Designing a minibinder against a 4'-phosphopantetheinyl transferase domain-containing protein

Our target is a 4'-phosphopantetheinyl transferase domain-containing protein from Streptomycetaceae.

Target sequence: MTAPGAGVEAWLADLAADAEPLSPAHYEVDLTEEERRRAAGYLNGEDARLFLRSRLVVRRLLAARLGEAPGAVRLARTRGGKPYLPDHPELKVSWSRSEDLLLLGISDRGALGVDLERIRLIPSATQVLASLYPALPPQADGAGPEFFFSAWTLLEAAVKATGRGLAQGVGDVTLSFPARGGAALLGIARTGGEPWAASTALLEAPATTDARLMASFVTRGQLGRIWLRRWPPEGSAGDG

Starting binder sequence: MKKVLRIDAYGYKNKDGKYVVNIQVSLLKDTKDESGGDLTAILTPPATVESSDLDEFAAKASKALDKLLEKVE

The two are predicted to dock like this:
């Protein structure tokens, strides 16, 4: 069940959690043969494990929303690589993984993009933003990694919502850079003035992770609330 | 730091051709309602910014967001 009034159902999932639904016992039933074969092609066993766990979570959450079994949910990709649900075209999905953390967004509104990043020092952060936004204000130099990831996740989420990819979509996205840090989405070109909604949040990582997170959500079209939940729910660990 | 901040924006172009954005800043709370979901507490009233010029719009929006962020610190 979605939260009351939600336009975007969002989940921050801990893929490292000791939770029964993440057990390999579910791979055969809950994942497709194609997904299992794709995991077998990874050279790094941890990458394979995180891919499998991400799909277990994605499929479980979509299945719950749809009233279907996880293995029965059909997932496809557009030519640009964006995931979609062929049997449920009015439901938009977007997800982003940063190591063992997954952000999933589900919406029955307009196009959706989400992005998640672990906040960390990046030596060239200001130079990267300045190459994309030459009028970057001077305060951006001193704002630190939270500023960079606010702007970066918001840009990535907005570009995902347009579907054009980063290289061609950056020019469509206008950001504002306040002196206190962060960024706000001001507009997405090519919408013809249609509404959009964005949310950027500094999030606490799960207790098992010593990291701070930046997450951004962008929807095109109808405005709706963004409801963020955590998976697994508190108290589900250690069922042993 | 225990405080979790969230910045929300809703934007459109009005019928006079002006850019409009409503901006809100809030704390993100991990509280469950009776259905078991997480809720966000909203700490500031929304600020509305509009302009027919994109550069002016960006400057106004940046200033408005700075004021909202100051109120929650």
């Amino acid at each position: 069940m979605t939260a009351p009034g939600a336009g975007v159902e969002a989940w921050l999932a801990d893929l490292a959690a000791d939770a029964e639904p993440l057990s390999p016992a579910h791979y055969e039933v809950d994942l497709t043969e194609e997904e299992r074969r794709r995991a077998a092609g990874y050279l790094n066993g941890e990458d394979a494990r995180l891919f499998l766990r991400s799909r277990l979570v994605v499929r479980r959450l979509l299945a719950a929303r749809l009233g279907e079994a996880p293995g029965a949910v059909r997932l496809a990709r557009t030519r640009g690589g964006k995931p979609y649900l062929p049997d449920h075209p009015e439901l938009k999905v977007s997800w982003s993984r940063s190591e063992d953390l997954l952000l999933l967004g589900i919406s029955d509104r307009g196009a959706l993009g989400v992005d998640l990043e672990r906040i960390r020092l990046i030596p060239s952060a200001t130079q990267v933003l300045a190459s994309l936004y030459p009028a970057l204000p001077p305060q951006a130099d001193g704002a630190g990694p939270e500023f960079f990831f606010s702007a970066w996740t918001l840009l990535e989420a907005a570009v995902k919502a347009t579907g054009r990819g980063l290289a061609q979509g950056v020019g469509d996205v206008t950001l504002s850079f306040p002196a206190r840090g962060g960024a706000a989405l001001l507009g997405i070109a090519r919408t013809g003035g249609e509404p959009w909604a964005a949310s950027t949040a500094l999030l606490e990582a799960p207790a098992t992770t010593d990291a701070r997170l930046m997450a951004s959500f962008v929807t095109r079209g109808q405005l709706g609330r963004i409801w963020l939940r955590r998976w697994p729910p508190e108290g589900s660990a250690g069922d042993g | 730091m225990k405080k979790v901040l969230r910045i929300d924006a809703y934007g459109y172009k009005n019928k006079d051709g002006k850019y409009v954005v409503n901006i809100q800043v809030s704390l993100l709370k991990d509280t469950k309602d009776e259905s078991g979901g997480d809720l966000t507490a909203i700490l500031t009233p929304p600020a509305t910014v509009e302009s027919s010029d994109l550069d002016e719009f960006a400057a106004k929006a940046s200033k408005a967001l700075d004021k909202l962020l100051e109120k929650v610190e």

All structures and binding effects here come from computation, and none has been measured.

We begin with a candidate carrying D33S and S51Y, and it is a far poorer predicted binder than the starting design. Neither the binder's loop residue D33 nor its fourth-strand S51 has a steady contact with the target, and the variant yields no reliable pose. The contacts cannot explain this, so the starting design remains our baseline.

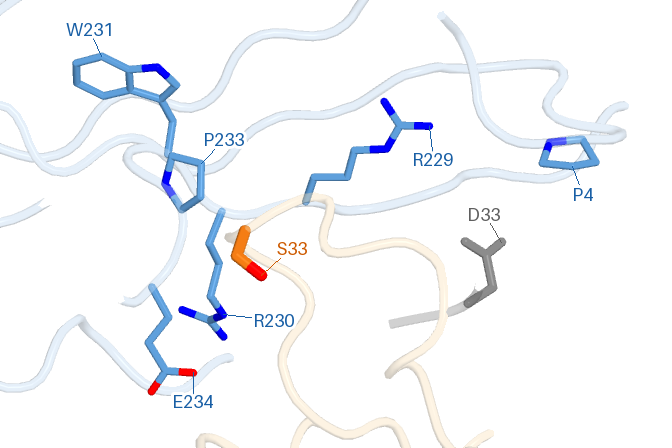
D33S overlaid on the earlier pose near target R229, R230 and E234, with the old side chain gray, the new one orange and target residues blue. These views use one predicted model apiece and draw its polar contacts as dashes; the text follows the consensus of the predictions, so the two can differ.

Next comes G11L, which is predicted to impair binding. G11 sits in the binder's first strand, where its backbone hydrogen bonds to the backbone of target W196. Leucine could in principle keep that bond, but the complex is too uncertain to show what happens to it. We keep glycine.

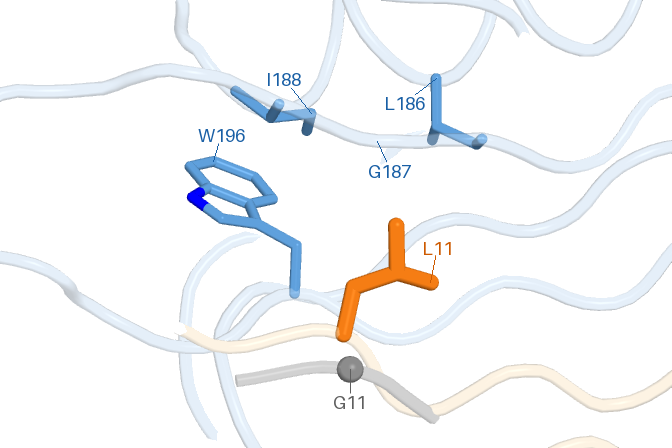
G11L with target L186, G187, I188 and W196.

With R6K and F57L, the modelled interface deteriorates sharply. In the baseline, first-strand R6 hydrogen bonds to target S199 and lies against I226, while F57, in the binder's helix, has no steady contact. Lysine keeps the charge but lacks arginine's broad hydrogen-bonding tip, which may matter. With two substitutions and no trustworthy pose, we cannot assign blame, and we drop both.

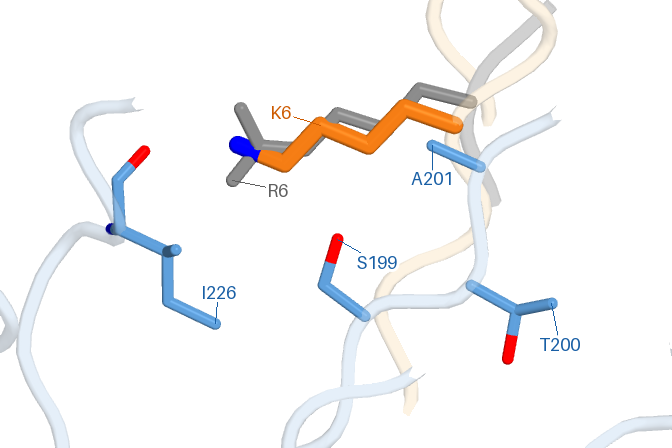
R6K overlaid on the earlier pose, with target S199, A201 and I226.

The candidate with Y10L and S62P is predicted to bind more weakly. The binder's Y10 rests on target P195, and its helical S62 hydrogen bonds to the backbone of target F177. Leucine gives up a ring that suits proline packing, while proline removes the serine hydroxyl and tends to disrupt helices. Either could contribute, but no dependable pose emerges, and the baseline stands.

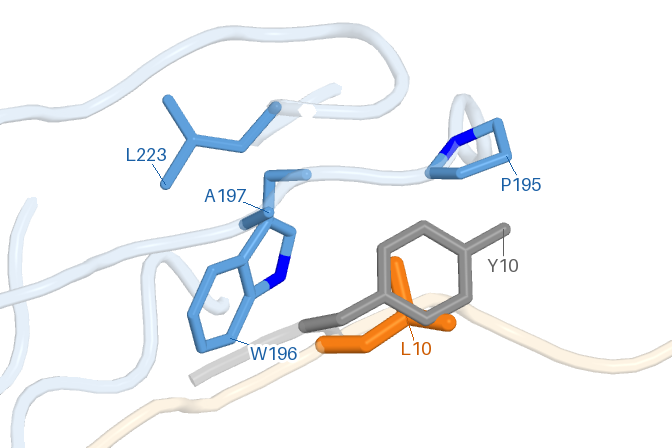
Y10L with target P195, W196 and A197.

Now D33S is paired with L43P, and the combination is predicted to improve binding. Neither the loop position nor third-strand position 43 holds a steady target contact, before or after. The gain appears elsewhere, as binder L39 settles against target I226, so the effect may be indirect. It also casts suspicion on S51Y in the earlier pairing, without proving anything. Both substitutions enter the baseline.

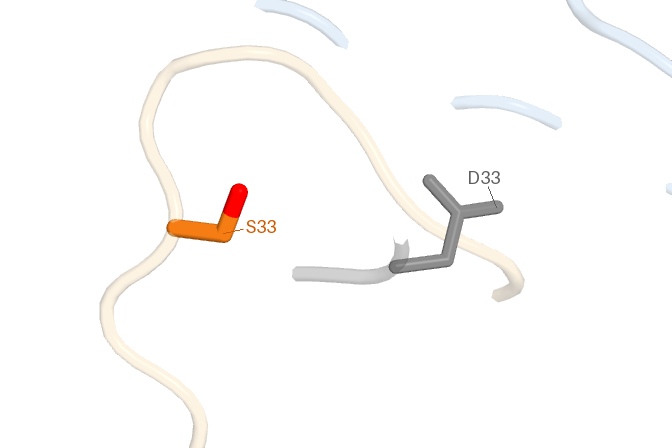
D33S with the old binder overlaid on the new pose and no target residue close enough to draw.

S35M together with S62V is predicted to destabilize the complex severely. The binder's loop residue S35 only grazes target R229, whereas S62 hydrogen bonds to target S176 and F177. Valine has no hydroxyl to offer the F177 backbone, and its branched shape suits helices poorly. That is a plausible cost, but the variant cannot be placed reliably and S62 has never changed alone. Both serines stay.

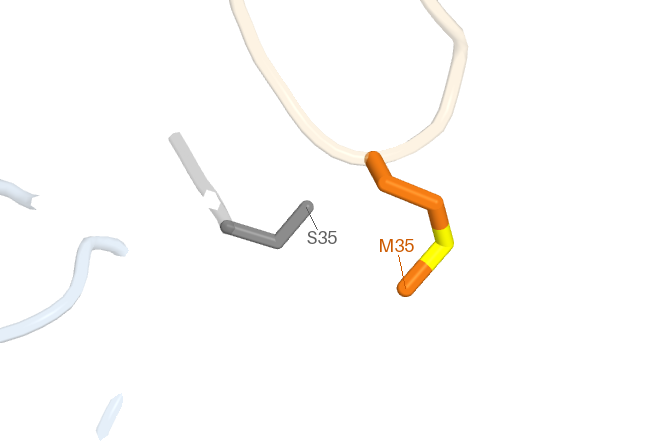
S35M overlaid on the earlier pose, with no target residue close enough to draw.

The candidate carrying L39Y and F57Y is a better predicted binder. In the binder's third strand, L39 pairs its backbone with target I226 and touches I226 and L228. Y39 instead lies against L228 and R230 and hydrogen bonds to R230, which suits a ring with a polar tip. In the helix, position 57 moves from target L186 to A189.

The whole pose shifts too. Binder D30 gains a salt bridge to target R230, and G36 and D38 engage R229, while the hydrogen bonds from binder R6 to S199 and G37 to L228 are lost. We cannot divide the credit between the tyrosines, and we carry both forward.

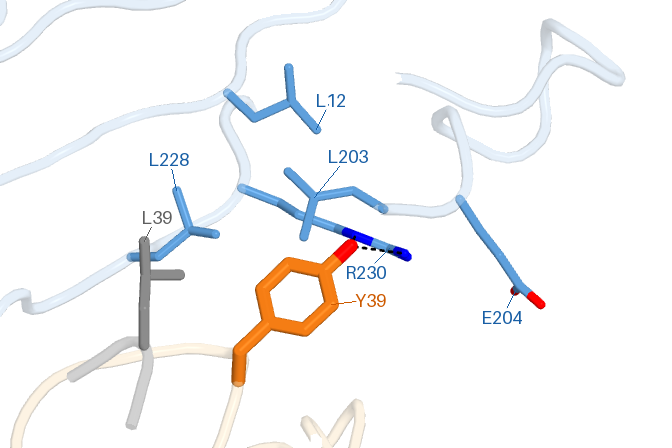
L39Y with the old binder overlaid on the new pose, beside target L203, L228 and R230.

We turn to G11F, and the modelled interface improves dramatically. F11 keeps glycine's backbone hydrogen bond to target W196 and adds a ring that nestles against L185, L186, G187, I188 and W196. Around it, binder V21 moves from W196 to L186, and Y57 leaves A189 to hydrogen bond with the L186 backbone.

This substitution comes alone, so it earns the credit and joins the baseline. The likely reason is that the ring covers a hydrophobic patch that glycine cannot reach. Why, then, did leucine fare worse? A flat ring may fit better, but leucine was tested before the pose shifted, so the surroundings may matter as well.

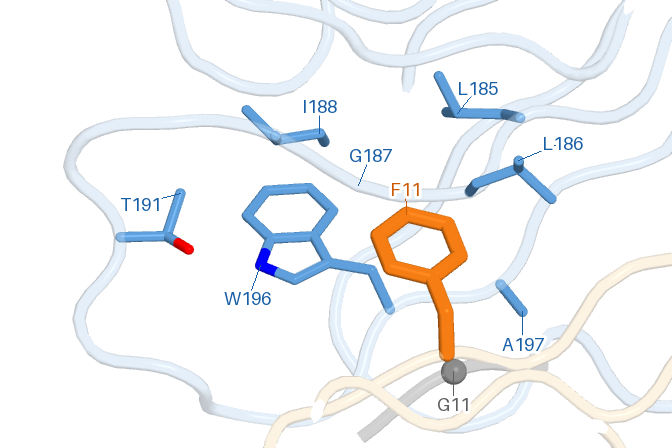
G11F with target L185, L186, G187, I188 and W196.

Y10L returns alongside E73D, and this candidate is predicted to bind far more weakly. Binder Y10 lies against target P195 and Q222, whereas L10 touches A197 instead. At the binder's C-terminus, E73 forms a salt bridge with target R180 that the shorter aspartate does not maintain. Binder K13 also loses its backbone bond to target G193. Both substitutions give up contacts, so either could be responsible, and neither is kept.

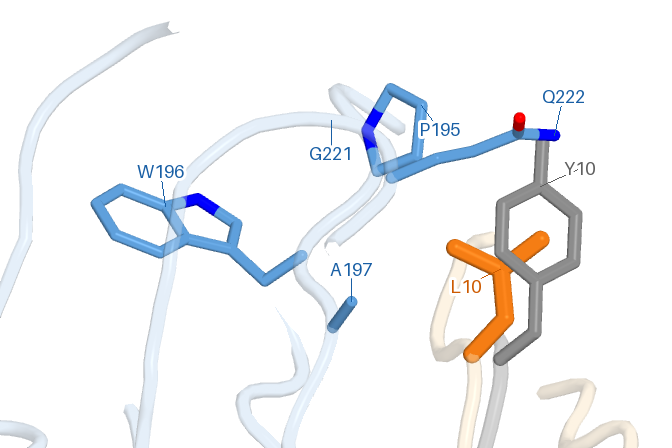
Y10L with target P195, A197 and Q222.

With L65F and L69M, predicted binding is essentially unchanged. Both lie in the binder's helix, where the leucines rest on target P178. F65 spreads over S176, A179 and G182 to A184, but M69 merely brushes R180, which L69 contacts well, and neither stays on P178. Gains and losses may simply cancel, and we retain the leucines.

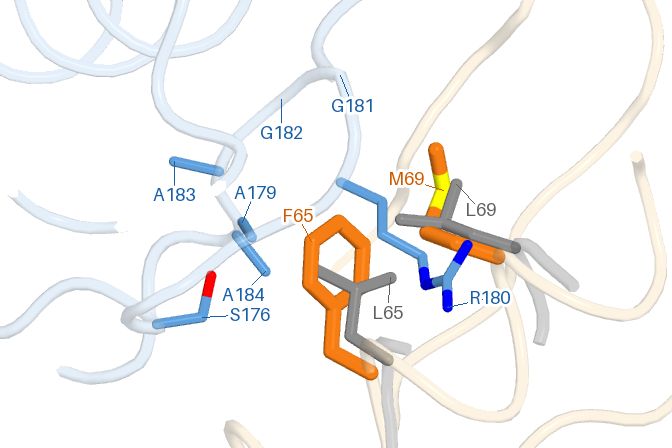
L65F and L69M with target S176, A179, R180 and G182 to A184.

D8N with Y39V gives a much poorer predicted binder. In the first strand, N8 preserves the hydrogen bond that D8 makes to target S199. V39, however, loses tyrosine's packing on target L203 and L228 and its hydrogen bond to R230, and the pose shifts. The contacts suggest valine is too short here, although the charge removed by D8N could also count. The baseline is unchanged.

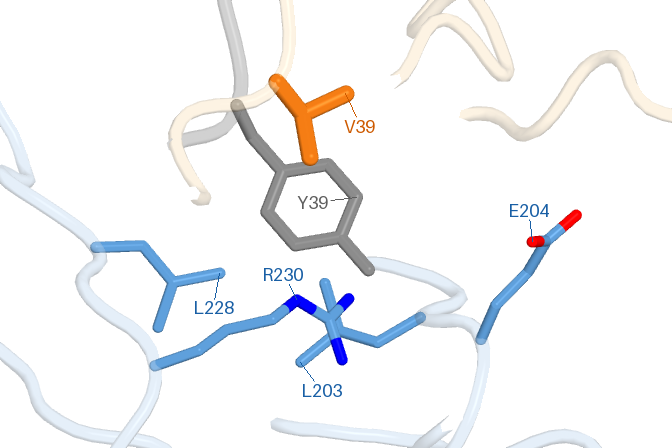
Y39V with target L203, L228 and R230.

Under K3I and Y57K, the modelled interface deteriorates greatly. Binder K3, near the N-terminus, makes a backbone hydrogen bond to target R212, and Y57 both leans on target L186 and bonds to its backbone. A flexible, charged lysine seems a poor replacement beside that leucine, but no credible pose is available to check this or to separate the substitutions. We discard the pair.

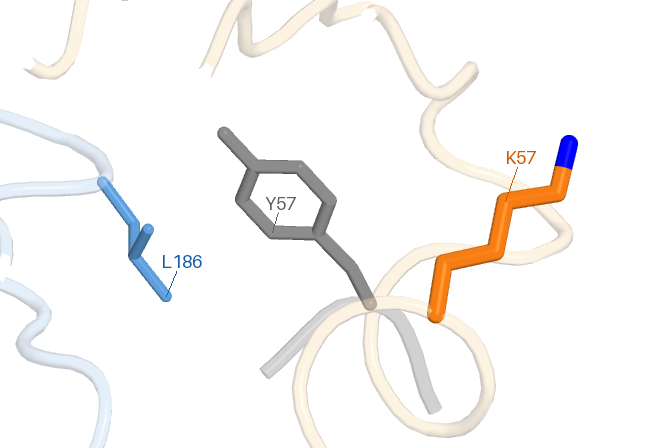
Y57K overlaid on the earlier pose, beside target L186.

The next candidate, V4I with G36E, is predicted to stabilize the complex. Just before the binder's first strand, I4 contacts target L203 and E204 as valine does, with a little more hydrocarbon. In the binder's loop, G36 skims target R229, and E36 skims R225 to L228. Nearby, binder E34 gains a backbone hydrogen bond to W227 and D38 packs against R230, though K32 approaches that like-charged arginine. A better-seated loop may explain the gain, but neither substitution is isolated. This becomes the baseline.

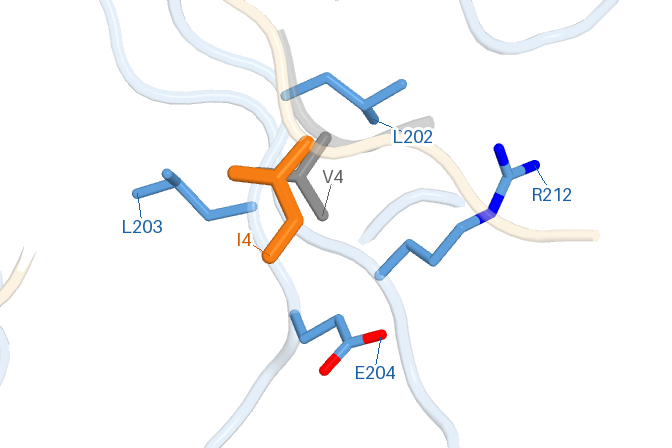
V4I with target L202, L203, E204 and R212.

R6N and K13E together are predicted to impair binding severely. Binder R6, once more hydrogen bonded to target S199, also lies along S199, A201 and I226. The shorter N6 keeps the bond and the A201 contact but no longer reaches I226. Farther along the strand, E13 preserves lysine's contacts with target G193, while binder K32 loses a salt bridge to target E234. Lost reach or the shift toward negative charge could be at fault, and we keep neither substitution.

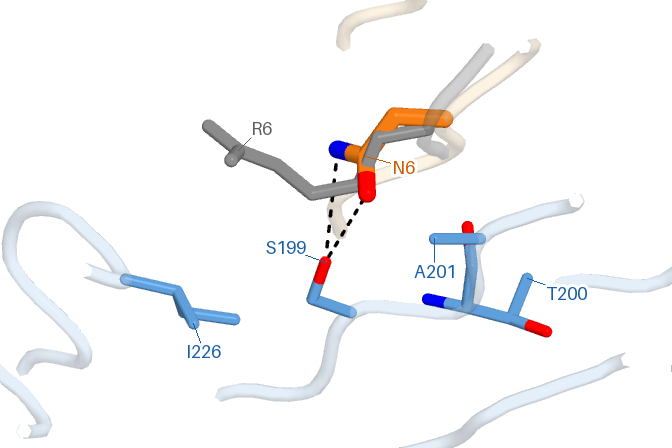
R6N with target S199, A201 and I226.

The candidate with Y12W and L65Y is predicted to bind about as well as the baseline. Binder W12 rests on target P195, just as tyrosine does. Y65 keeps leucine's contact with target P178 and trades A183 for G182 and A184. The larger side chains bring no evident net benefit, so the baseline stays.

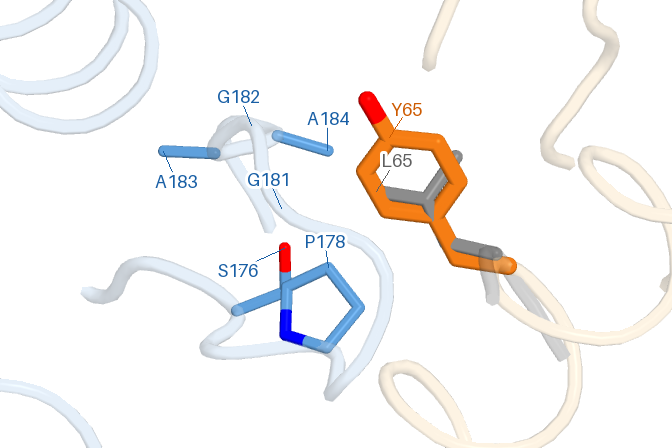
L65Y with target P178, G182, A183 and A184.

Our best design therefore carries V4I, G11F, D33S, G36E, L39Y, L43P and F57Y. It is a far better predicted binder than the starting design, and its interface is modelled with confidence.

Final binder sequence: MKKILRIDAYFYKNKDGKYVVNIQVSLLKDTKSESEGDYTAIPTPPATVESSDLDEYAAKASKALDKLLEKVE

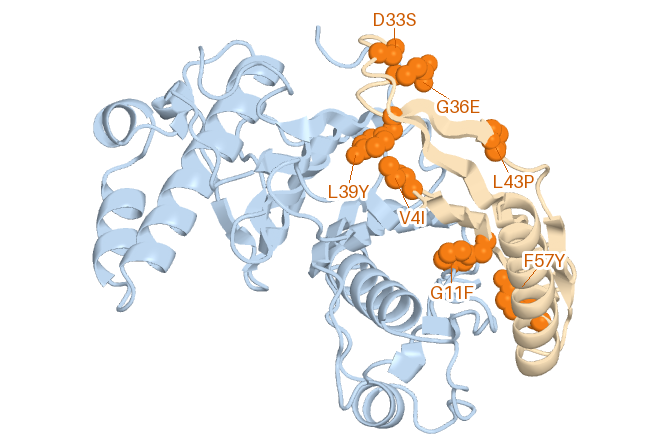
The final complex, with the target pale blue, the binder pale orange and side chains that differ from the start as orange spheres.

So what does this target want? The predictions favor a binder strand that pairs, through the backbones of positions 5, 7, 9 and 11, with target L202, T200, A198 and W196. Their clearest preference is for phenylalanine at 11, covering target L185 to I188 and W196.

The other preferences come from paired substitutions and are less certain. Along that strand, the predictions favor a long arginine at binder position 6 for target S199 and I226, and aromatic rings at 10 and 12 around P195. They favor tyrosine at 39 for target L203, L228 and R230, and at 57 for L186, combining packing with hydrogen bonding in each case. Binder S62 supplies a hydroxyl to the target's F177 backbone, and leucines at 65 and 69 suffice for P178. Acidic side chains meet the target's arginines, with D30 and D38 at R230 and E70 at R180.

What the predictions disfavor are designs that shorten the side chains at binder positions 6, 10 or 39, put lysine at 57, or replace S62 with proline or valine. Extra bulk at 12 and 65 brings no predicted gain, so size appears to pay only where it fits an available surface.